The starting design was a 63-residue minibinder that laid its first strand and its helix against a Mur ligase C-terminal domain-containing protein from an Atribacteria bacterium.

Target sequence: MWSEIYYYIDFAHNYHGLESILQNLRSFASHNIITVFGHGGEKYNKVRVTIGEVIGTYSDYVVITADNPKSEDPVEIAQEIERGVKKTGKDYIIITDRVKAIEHALEKAEEGDILLIAGKGPENEQIYHNRVIHHNDEEVVRNILTGR

Starting design: PENYEEYEFTLRYLDKDGEWQEVEFKGRVYKDSDGETVLEAPAVDDPNMSLSEFLKKVHKELQ

This is the structural model for those sequences.
Amino acid sequence: MWSEIYYYIDFAHNYHGLESILQNLRSFASHNIITVFGHGGEKYNKVRVTIGEVIGTYSDYVVITADNPKSEDPVEIAQEIERGVKKTGKDYIIITDRVKAIEHALEKAEEGDILLIAGKGPENEQIYHNRVIHHNDEEVVRNILTGR
Amino acid sequence: PENYEEYEFTLRYLDKDGEWQEVEFKGRVYKDSDGETVLEAPAVDDPNMSLSEFLKKVHKELQ
């Protein structure tokens, strides 16, 4: 089964890149767009609702997860994003374990679907309030797709 | 346009050979003459390649 997989990395404090990507994907997608997204802790939290609205507007299914929660509760961050997604009426799930979130998205994806995994890109870590763990989105996807 | 806000992002994707590729875009957001918000995002390494053209190209290659 072949799905298109994209990784988005935001270098600014705004969401215009994510919006641009999703608008363009939506314009030619013949099947579903599935977006996996989490937002970092210790960042401007008011943008989270707006990001939730953007991903809900242009996706067919949203998987809300963790990025680097740092000092914040990853569930609370996800719930702020959820408030935006809910405004769009789009189907979604919250899975704060990022490995399990990506696994869920890949299991959901069908041939011709587009999977967007946003927020971390090539990063090799997730940062929590009291620990840092190894995590790389591309490794997770590769391991799942190869059964490793 | 005279008034715009800049934004940057990187897109990485899995190509048809299973290898990760990376492209950086530097975009602008502004209001056009009709007052509508416009989002432009040419590729940094090829400013004649728009985000739209790039994504359609990749989509075609992966089908």

On the binder's first strand, Tyr7, Phe9 and Leu11 lined the target helix running from Tyr15 to Phe28, while Arg12 paired with a target strand. The binder's Leu51, Leu55 and His59 followed the same target helix, and its Trp20 reached across to target Glu138. All structures here were modelled, so every effect on binding is a prediction. Each mutant was built on, and compared with, the best design so far, called the baseline. Mutated positions always belong to the binder.

The first mutant had tyrosine in place of both Phe9, which rested on target Gly17 and Ile21, and Trp20, which touched target Tyr7, Glu138 and Val141. The predicted effect on affinity was strongly detrimental. The binder shifted, and Tyr9 left target Ile21 and hydrogen-bonded to the backbone of target Asn14. The added hydroxyl may have suited this nonpolar patch poorly, although the two mutations were not separated.

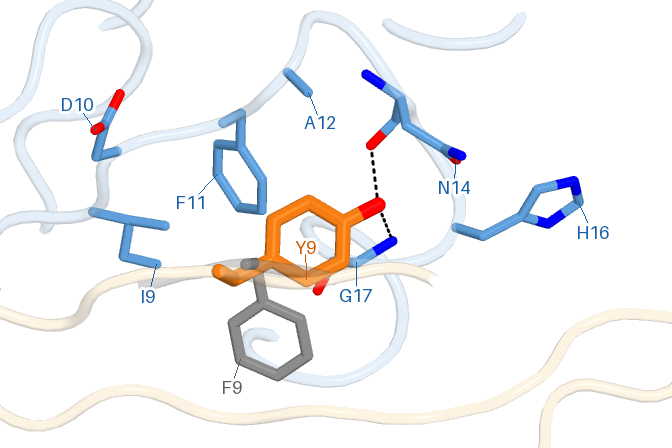
Tyrosine in place of Phe9 near target Phe11, Asn14 and Gly17, with the old side chain gray, the new one orange and the target blue. Only one of the repeated predictions is pictured each time, with dashes for its possible hydrogen bonds; the text counts only contacts that most of the models share.

Next came serine in place of Glu5, which grazed target His16, and tyrosine in place of Leu51, which lay against target Ser20, Ile21 and Asn24. These were expected to weaken the complex greatly. Tyr51 hydrogen-bonded to target Asp10, the binder moved, and its Tyr7 lost target His16 and Ser20. The ring was perhaps too large for the leucine's space.

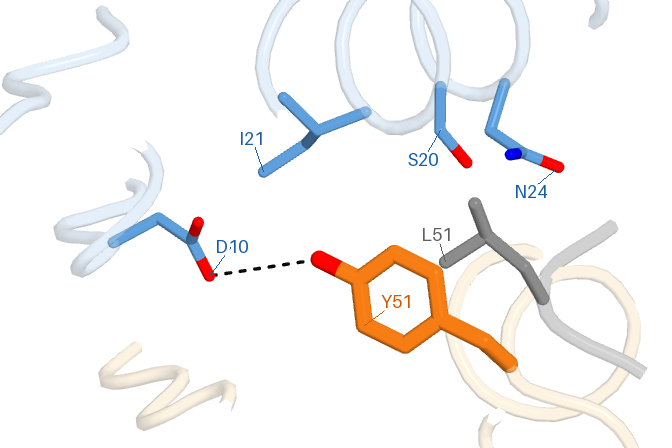
Tyrosine in place of Leu51, with target Asp10, Ser20, Ile21 and Asn24.

Methionine in place of Leu51 was combined with phenylalanine in place of Tyr13, which only brushed target Ile5 and Tyr6. In predicted binding, this mutant underperformed the baseline. Met51 kept target Ser20 and Ile21 but lost Asn24, while Phe13 remained marginal. A flexible, unbranched chain may have fitted the helix face less snugly.

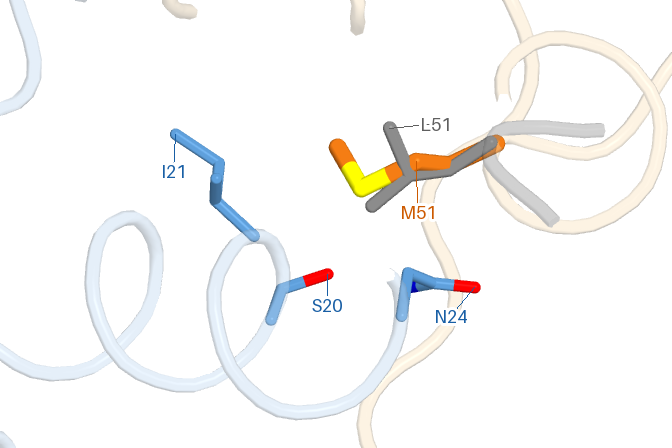
Methionine in place of Leu51, beside target Ser20, Ile21 and Asn24.

Another mutant carried arginine in place of Glu5 and lysine in place of Leu62, residues that lightly touched target His16 and Glu4, respectively. The computed effect on affinity was unfavorable. Lys62 settled against target Glu4 without a salt bridge, and Arg5 found no stable partner. Neither positive charge seemed to offset the loss of the binder's Trp20 contact with target Val141.

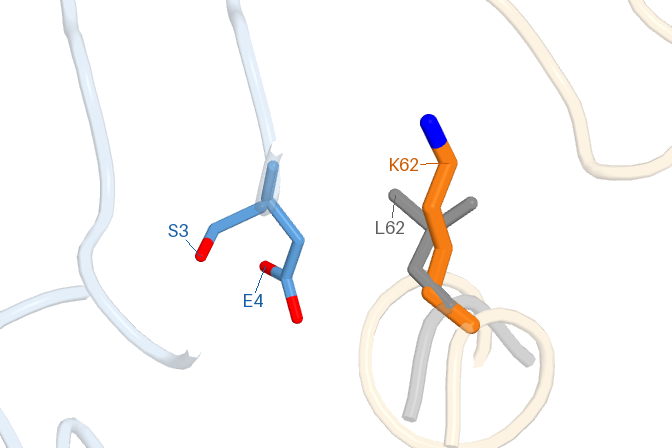
Lysine in place of Leu62, near target Ser3 and Glu4.

Methionine in place of Leu51, on the target helix, returned alongside glycine in place of Leu62, near target Glu4. The pair was predicted to loosen the complex. Met51 now lost target Ser20, and the binder's Leu55 lost target Asn24 and Leu25. Glycine destabilizes helices, which may have added to an imperfect methionine fit.

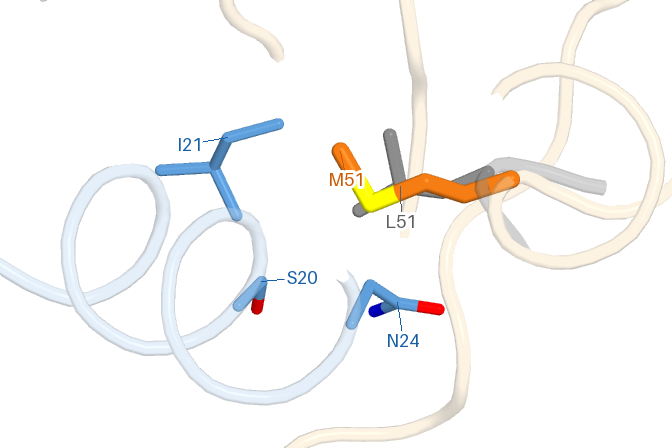
Methionine in place of Leu51, facing target Ser20, Ile21 and Asn24.

Arginine in place of Leu11, which sat on target Ile21, was tested with leucine in place of Tyr13, at the edge of target Ile5 and Tyr6. Modelled binding fell far below the baseline. No reliable bound arrangement emerged, plausibly because a charge had entered a hydrophobic contact.

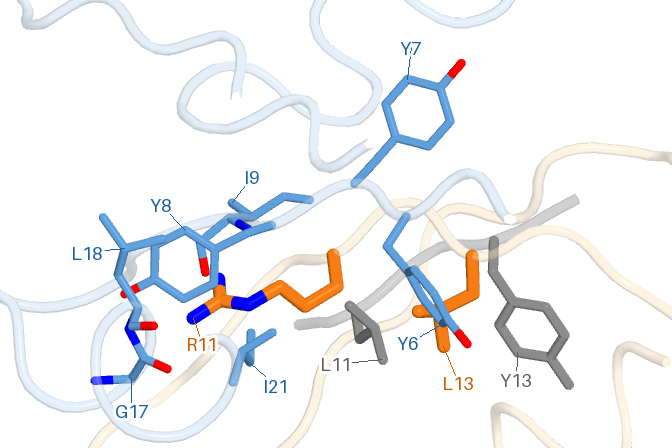
Arginine in place of Leu11 and leucine in place of Tyr13, overlaid on the earlier pose near target Tyr6, Tyr7 and Ile21.

Arg12 paired with the backbone of target Tyr7, touched target Pro122 and formed a salt bridge with target Glu138. Phenylalanine in its place accompanied tyrosine in place of His59, which leaned on target Phe28. The predicted effect on affinity was detrimental. Tyr59 gained target Ile114 and hydrogen bonds to target Ser30, but Phe12 touched only target Gly121 and Pro122. Losing the salt bridge and backbone pairing probably outweighed those gains.

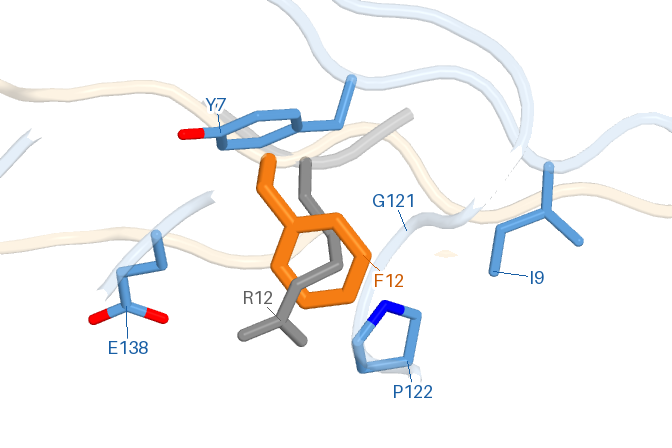
Phenylalanine in place of Arg12, among target Tyr7, Gly121, Pro122 and Glu138.

Phenylalanine in place of Leu11, on target Ile21, came with serine in place of Leu14, which skimmed target Leu145. The complex was expected to weaken. Phe11 kept target Ile21 and added target Tyr7, whereas Ser14 made no lasting contact. These small changes did not clearly explain the result.

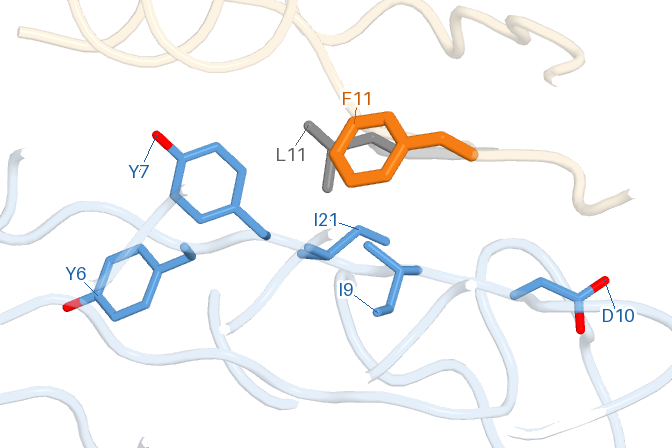
Phenylalanine in place of Leu11, with target Tyr7 and Ile21.

Tyr7 covered target His16 and Gly17 and hydrogen-bonded to target Ser20. Glutamine in its place was paired with arginine in place of Trp20, the ring against target Tyr7, Glu138 and Val141. This mutant trailed the baseline badly in predicted binding. Arg20 formed a salt bridge with target Glu138, but Gln7 hardly reached the target. One ion pair apparently could not make up for the lost packing.

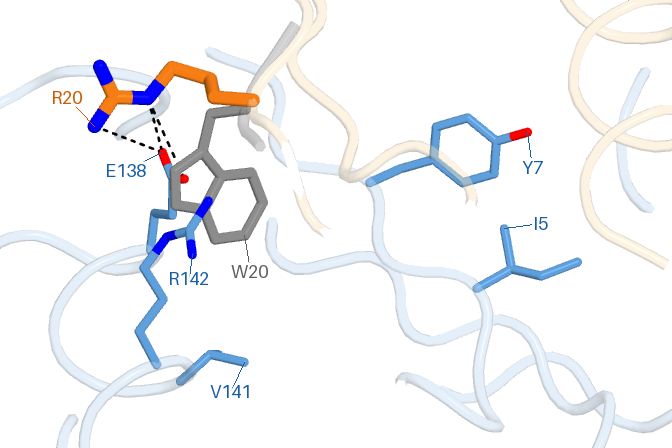
Arginine in place of Trp20, near target Tyr7, Glu138 and Val141.

Isoleucine in place of the same Trp20 was combined with glutamate in place of Lys60, which had no regular target partner. The computed effect on affinity was beneficial, and both mutations entered the baseline. Ile20 touched only target Glu138, and Glu60 remained free, but the binder's Phe9 traded target Ile21 for Ile9 and Phe11. A smaller side chain at position 20 may have let the first strand settle differently, though the charge reversal could also have contributed.

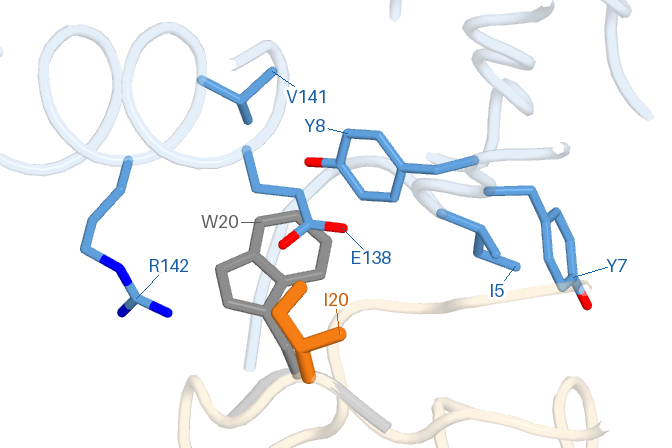
Isoleucine in place of Trp20, with target Tyr7, Glu138 and Val141.

Phenylalanine in place of the new Ile20, on target Glu138, was then joined by isoleucine in place of Lys31, which made no steady target contact. These were predicted to weaken the complex. Phe20 added target Arg142, but the binder's Tyr7 lost target Ser20 and its Phe9 returned to target Ile21. Restoring a ring may have undone the earlier adjustment.

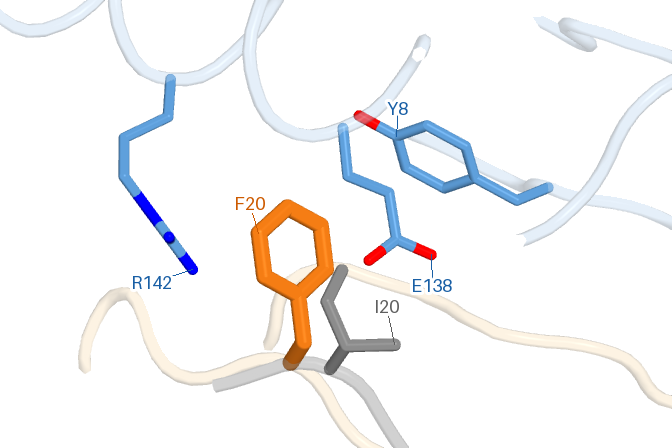
Phenylalanine in place of Ile20, beside target Tyr8, Glu138 and Arg142.

The following mutant had arginine in place of Tyr7, which lay over target His16, Gly17 and Ser20, and valine in place of Thr10, whose backbone now paired with target Asp10. Its predicted binding was far poorer than the baseline's. The model gave no trustworthy placement. Like glutamine, arginine probably could not reproduce the ring's flat fit over the glycine.

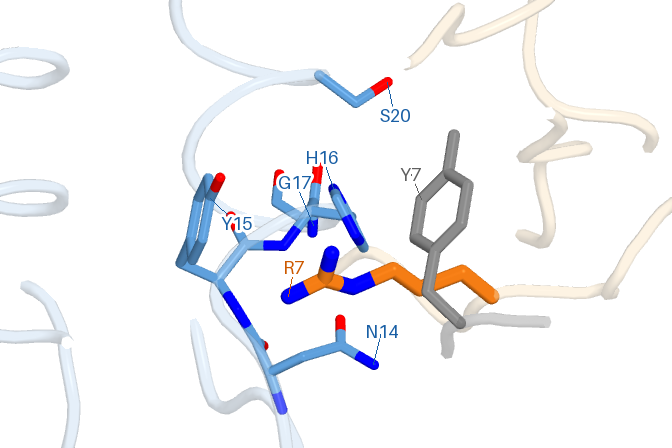
Arginine in place of Tyr7, superimposed on the earlier pose with target His16, Gly17 and Ser20.

Glutamate in place of Leu11 and alanine in place of Tyr13 altered two residues that now touched target Tyr7, the leucine also meeting target Ile21. The predicted effect on affinity was severely detrimental. The bound position was again uncertain. Position 11 seemed to tolerate neither sign of charge, although both charged mutants had also lost Tyr13.

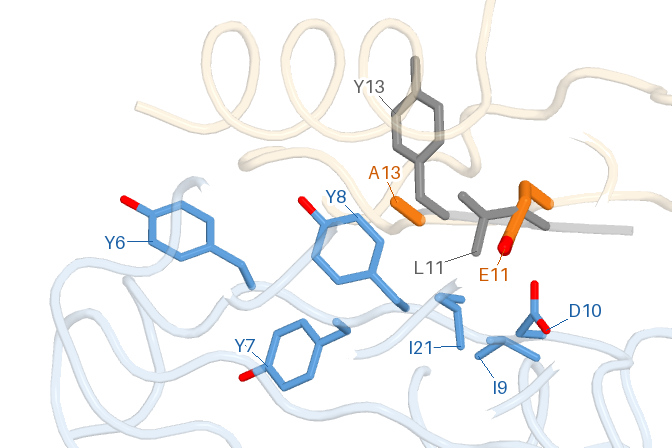
Glutamate in place of Leu11 and alanine in place of Tyr13, near target Tyr7 and Ile21.

Phenylalanine in place of Leu51, on target Ser20, Ile21 and Asn24, came with glutamate in place of Leu55, on target Tyr7, Ile21, Leu25 and Phe28. They were expected to destabilize the complex sharply. No dependable docking was found. Burying a carboxylate is costly, and a ring at position 51 may again have crowded the interface.

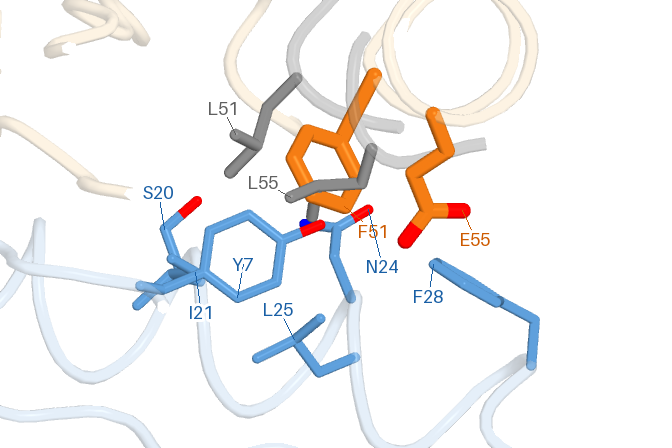
Phenylalanine in place of Leu51 and glutamate in place of Leu55, laid onto the earlier pose by target Ile21, Leu25 and Phe28.

Aspartate in place of Glu6, which grazed target Asn14, was tested with tyrosine in place of Lys56, which rested on target Phe28. This mutant outperformed the baseline in predicted binding, and both mutations were kept. Asp6 and Tyr56 only brushed those same partners, so the contacts left the gain unexplained.

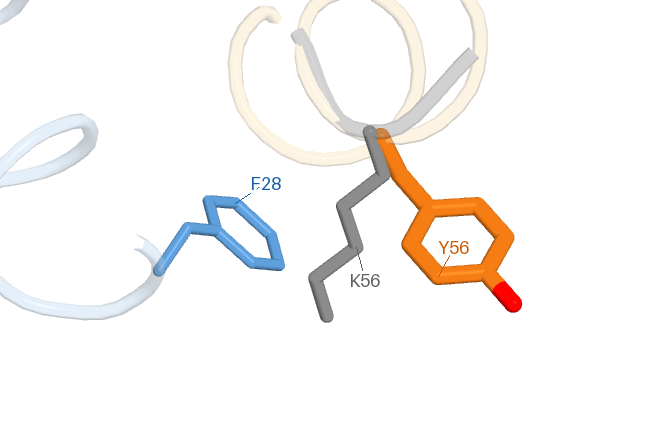
Tyrosine in place of Lys56, next to target Phe28.

Leu14 by now packed against target Trp2 and Tyr6 and paired with the latter's backbone. Methionine in its place accompanied threonine in place of Ser52, which lightly touched target Asn24. The computed effect on affinity was markedly unfavorable. Met14 added target Leu145 and Thr52 hydrogen-bonded to target Asn24, but the binder's Glu5 and Tyr7 lost hydrogen bonds to target His16 and Ser20. The local gains may have come at the expense of the distant fit.

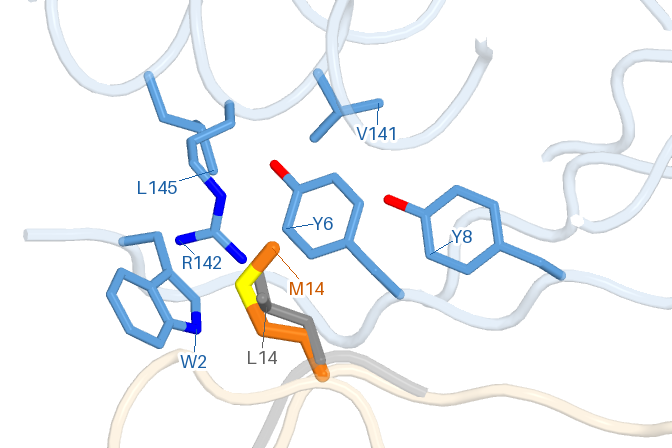
Methionine in place of Leu14, with target Trp2, Tyr6 and Leu145.

Phenylalanine was then tried in place of both Tyr7, hydrogen-bonded to target Ser20, and Ile20, on target Glu138. The complex was predicted to become much weaker. Phe20 reached target Tyr7, but Phe7 retained only target Gly17. The missing hydroxyl had probably helped position that ring, although phenylalanine at position 20 had also appeared in an earlier setback.

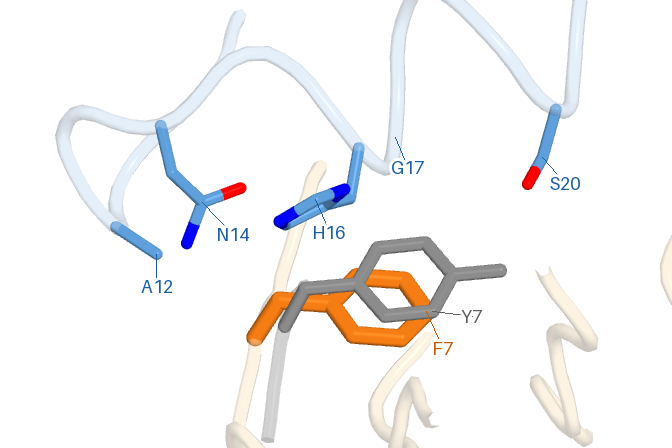
Phenylalanine in place of Tyr7, near target His16, Gly17 and Ser20.

Valine in place of Leu39, which spanned target His16, Glu19 and Ser20, was paired with aspartate in place of Ser52, near target Asn24. Modelled binding lagged far behind the baseline. Val39 held only target His16, Asp52 stayed peripheral, and the binder's Glu5 and Tyr7 lost hydrogen bonds. Valine was perhaps too short to cover this stretch of helix.

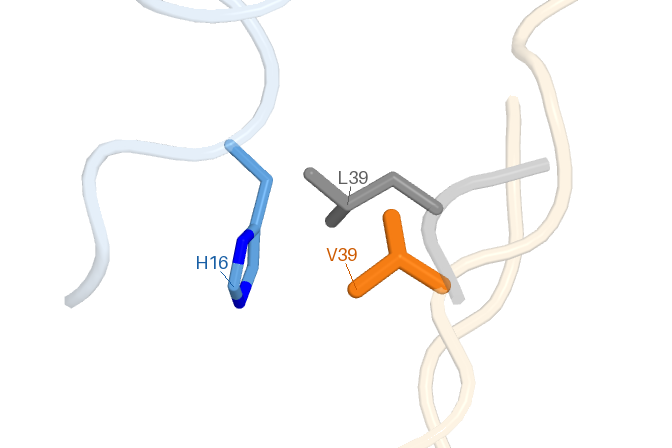
Valine in place of Leu39 beside target His16, with the old binder laid onto the new pose.

Proline in place of Ala43, a loop residue without a steady target contact, came with isoleucine in place of Leu51, on target Ser20, Ile21 and Asn24. The predicted effect on affinity was beneficial, and both were retained. Ile51 touched those residues only lightly, while the binder's Tyr7 exchanged its hydrogen bond to target Ser20 for bonds to target Asn14. Proline may have stiffened the loop, or the compact isoleucine may have allowed the binder to reseat.

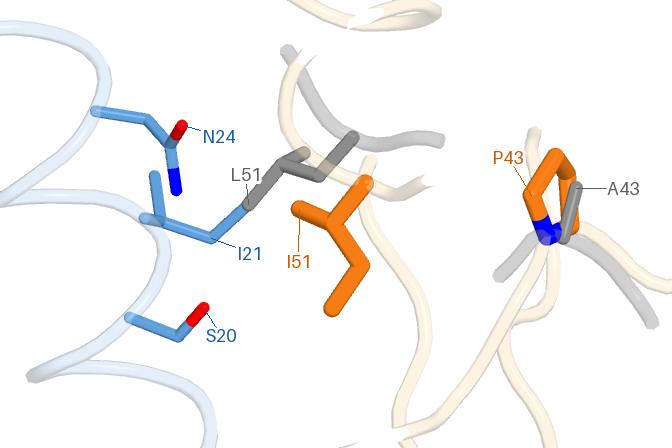
Isoleucine in place of Leu51 and proline in place of Ala43, with target Ser20, Ile21 and Asn24.

This mutant was the best overall, with a confidently modelled interface and far better predicted binding than the start. It carried Asp6, Ile20, Pro43, Ile51, Tyr56 and Glu60.

Final design: PENYEDYEFTLRYLDKDGEIQEVEFKGRVYKDSDGETVLEAPPVDDPNMSISEFLYKVHEELQ

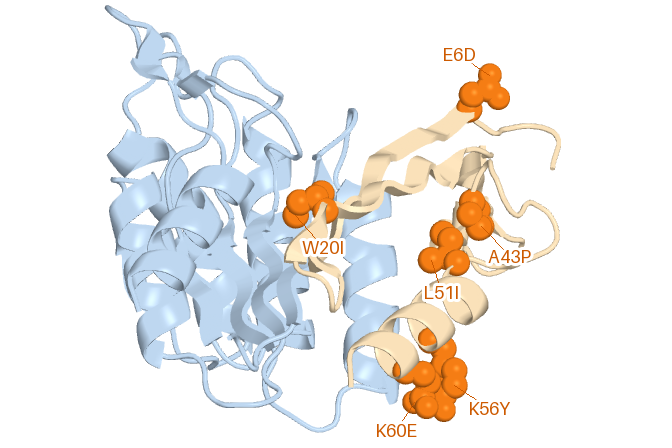
The final complex, with the target pale blue, the binder pale orange and side chains that differ from the start as orange spheres.

Because mutations came in pairs, individual preferences remained inferences. The predictions favored a binder strand whose backbone paired, through Thr10, Arg12 and Leu14, with target Asp10, Tyr8 and Tyr6. They favored tyrosine at binder position 7, with its ring over target His16 and Gly17 and its hydroxyl available for hydrogen bonding, and arginine at position 12 opposite target Glu138. The nonpolar surface formed by target Tyr7, Ile21 and Phe28 was best covered by the binder's Phe9, Leu11 and Leu55, with Tyr56 and His59 alongside. Compact, branched side chains suited binder positions 20 and 51, while leucine at 39 and serine at 52 were best left alone. The predictions argued against charges at binder positions 11 and 55, rings at 20 and 51, and any new contact gained at the cost of the first strand's fit.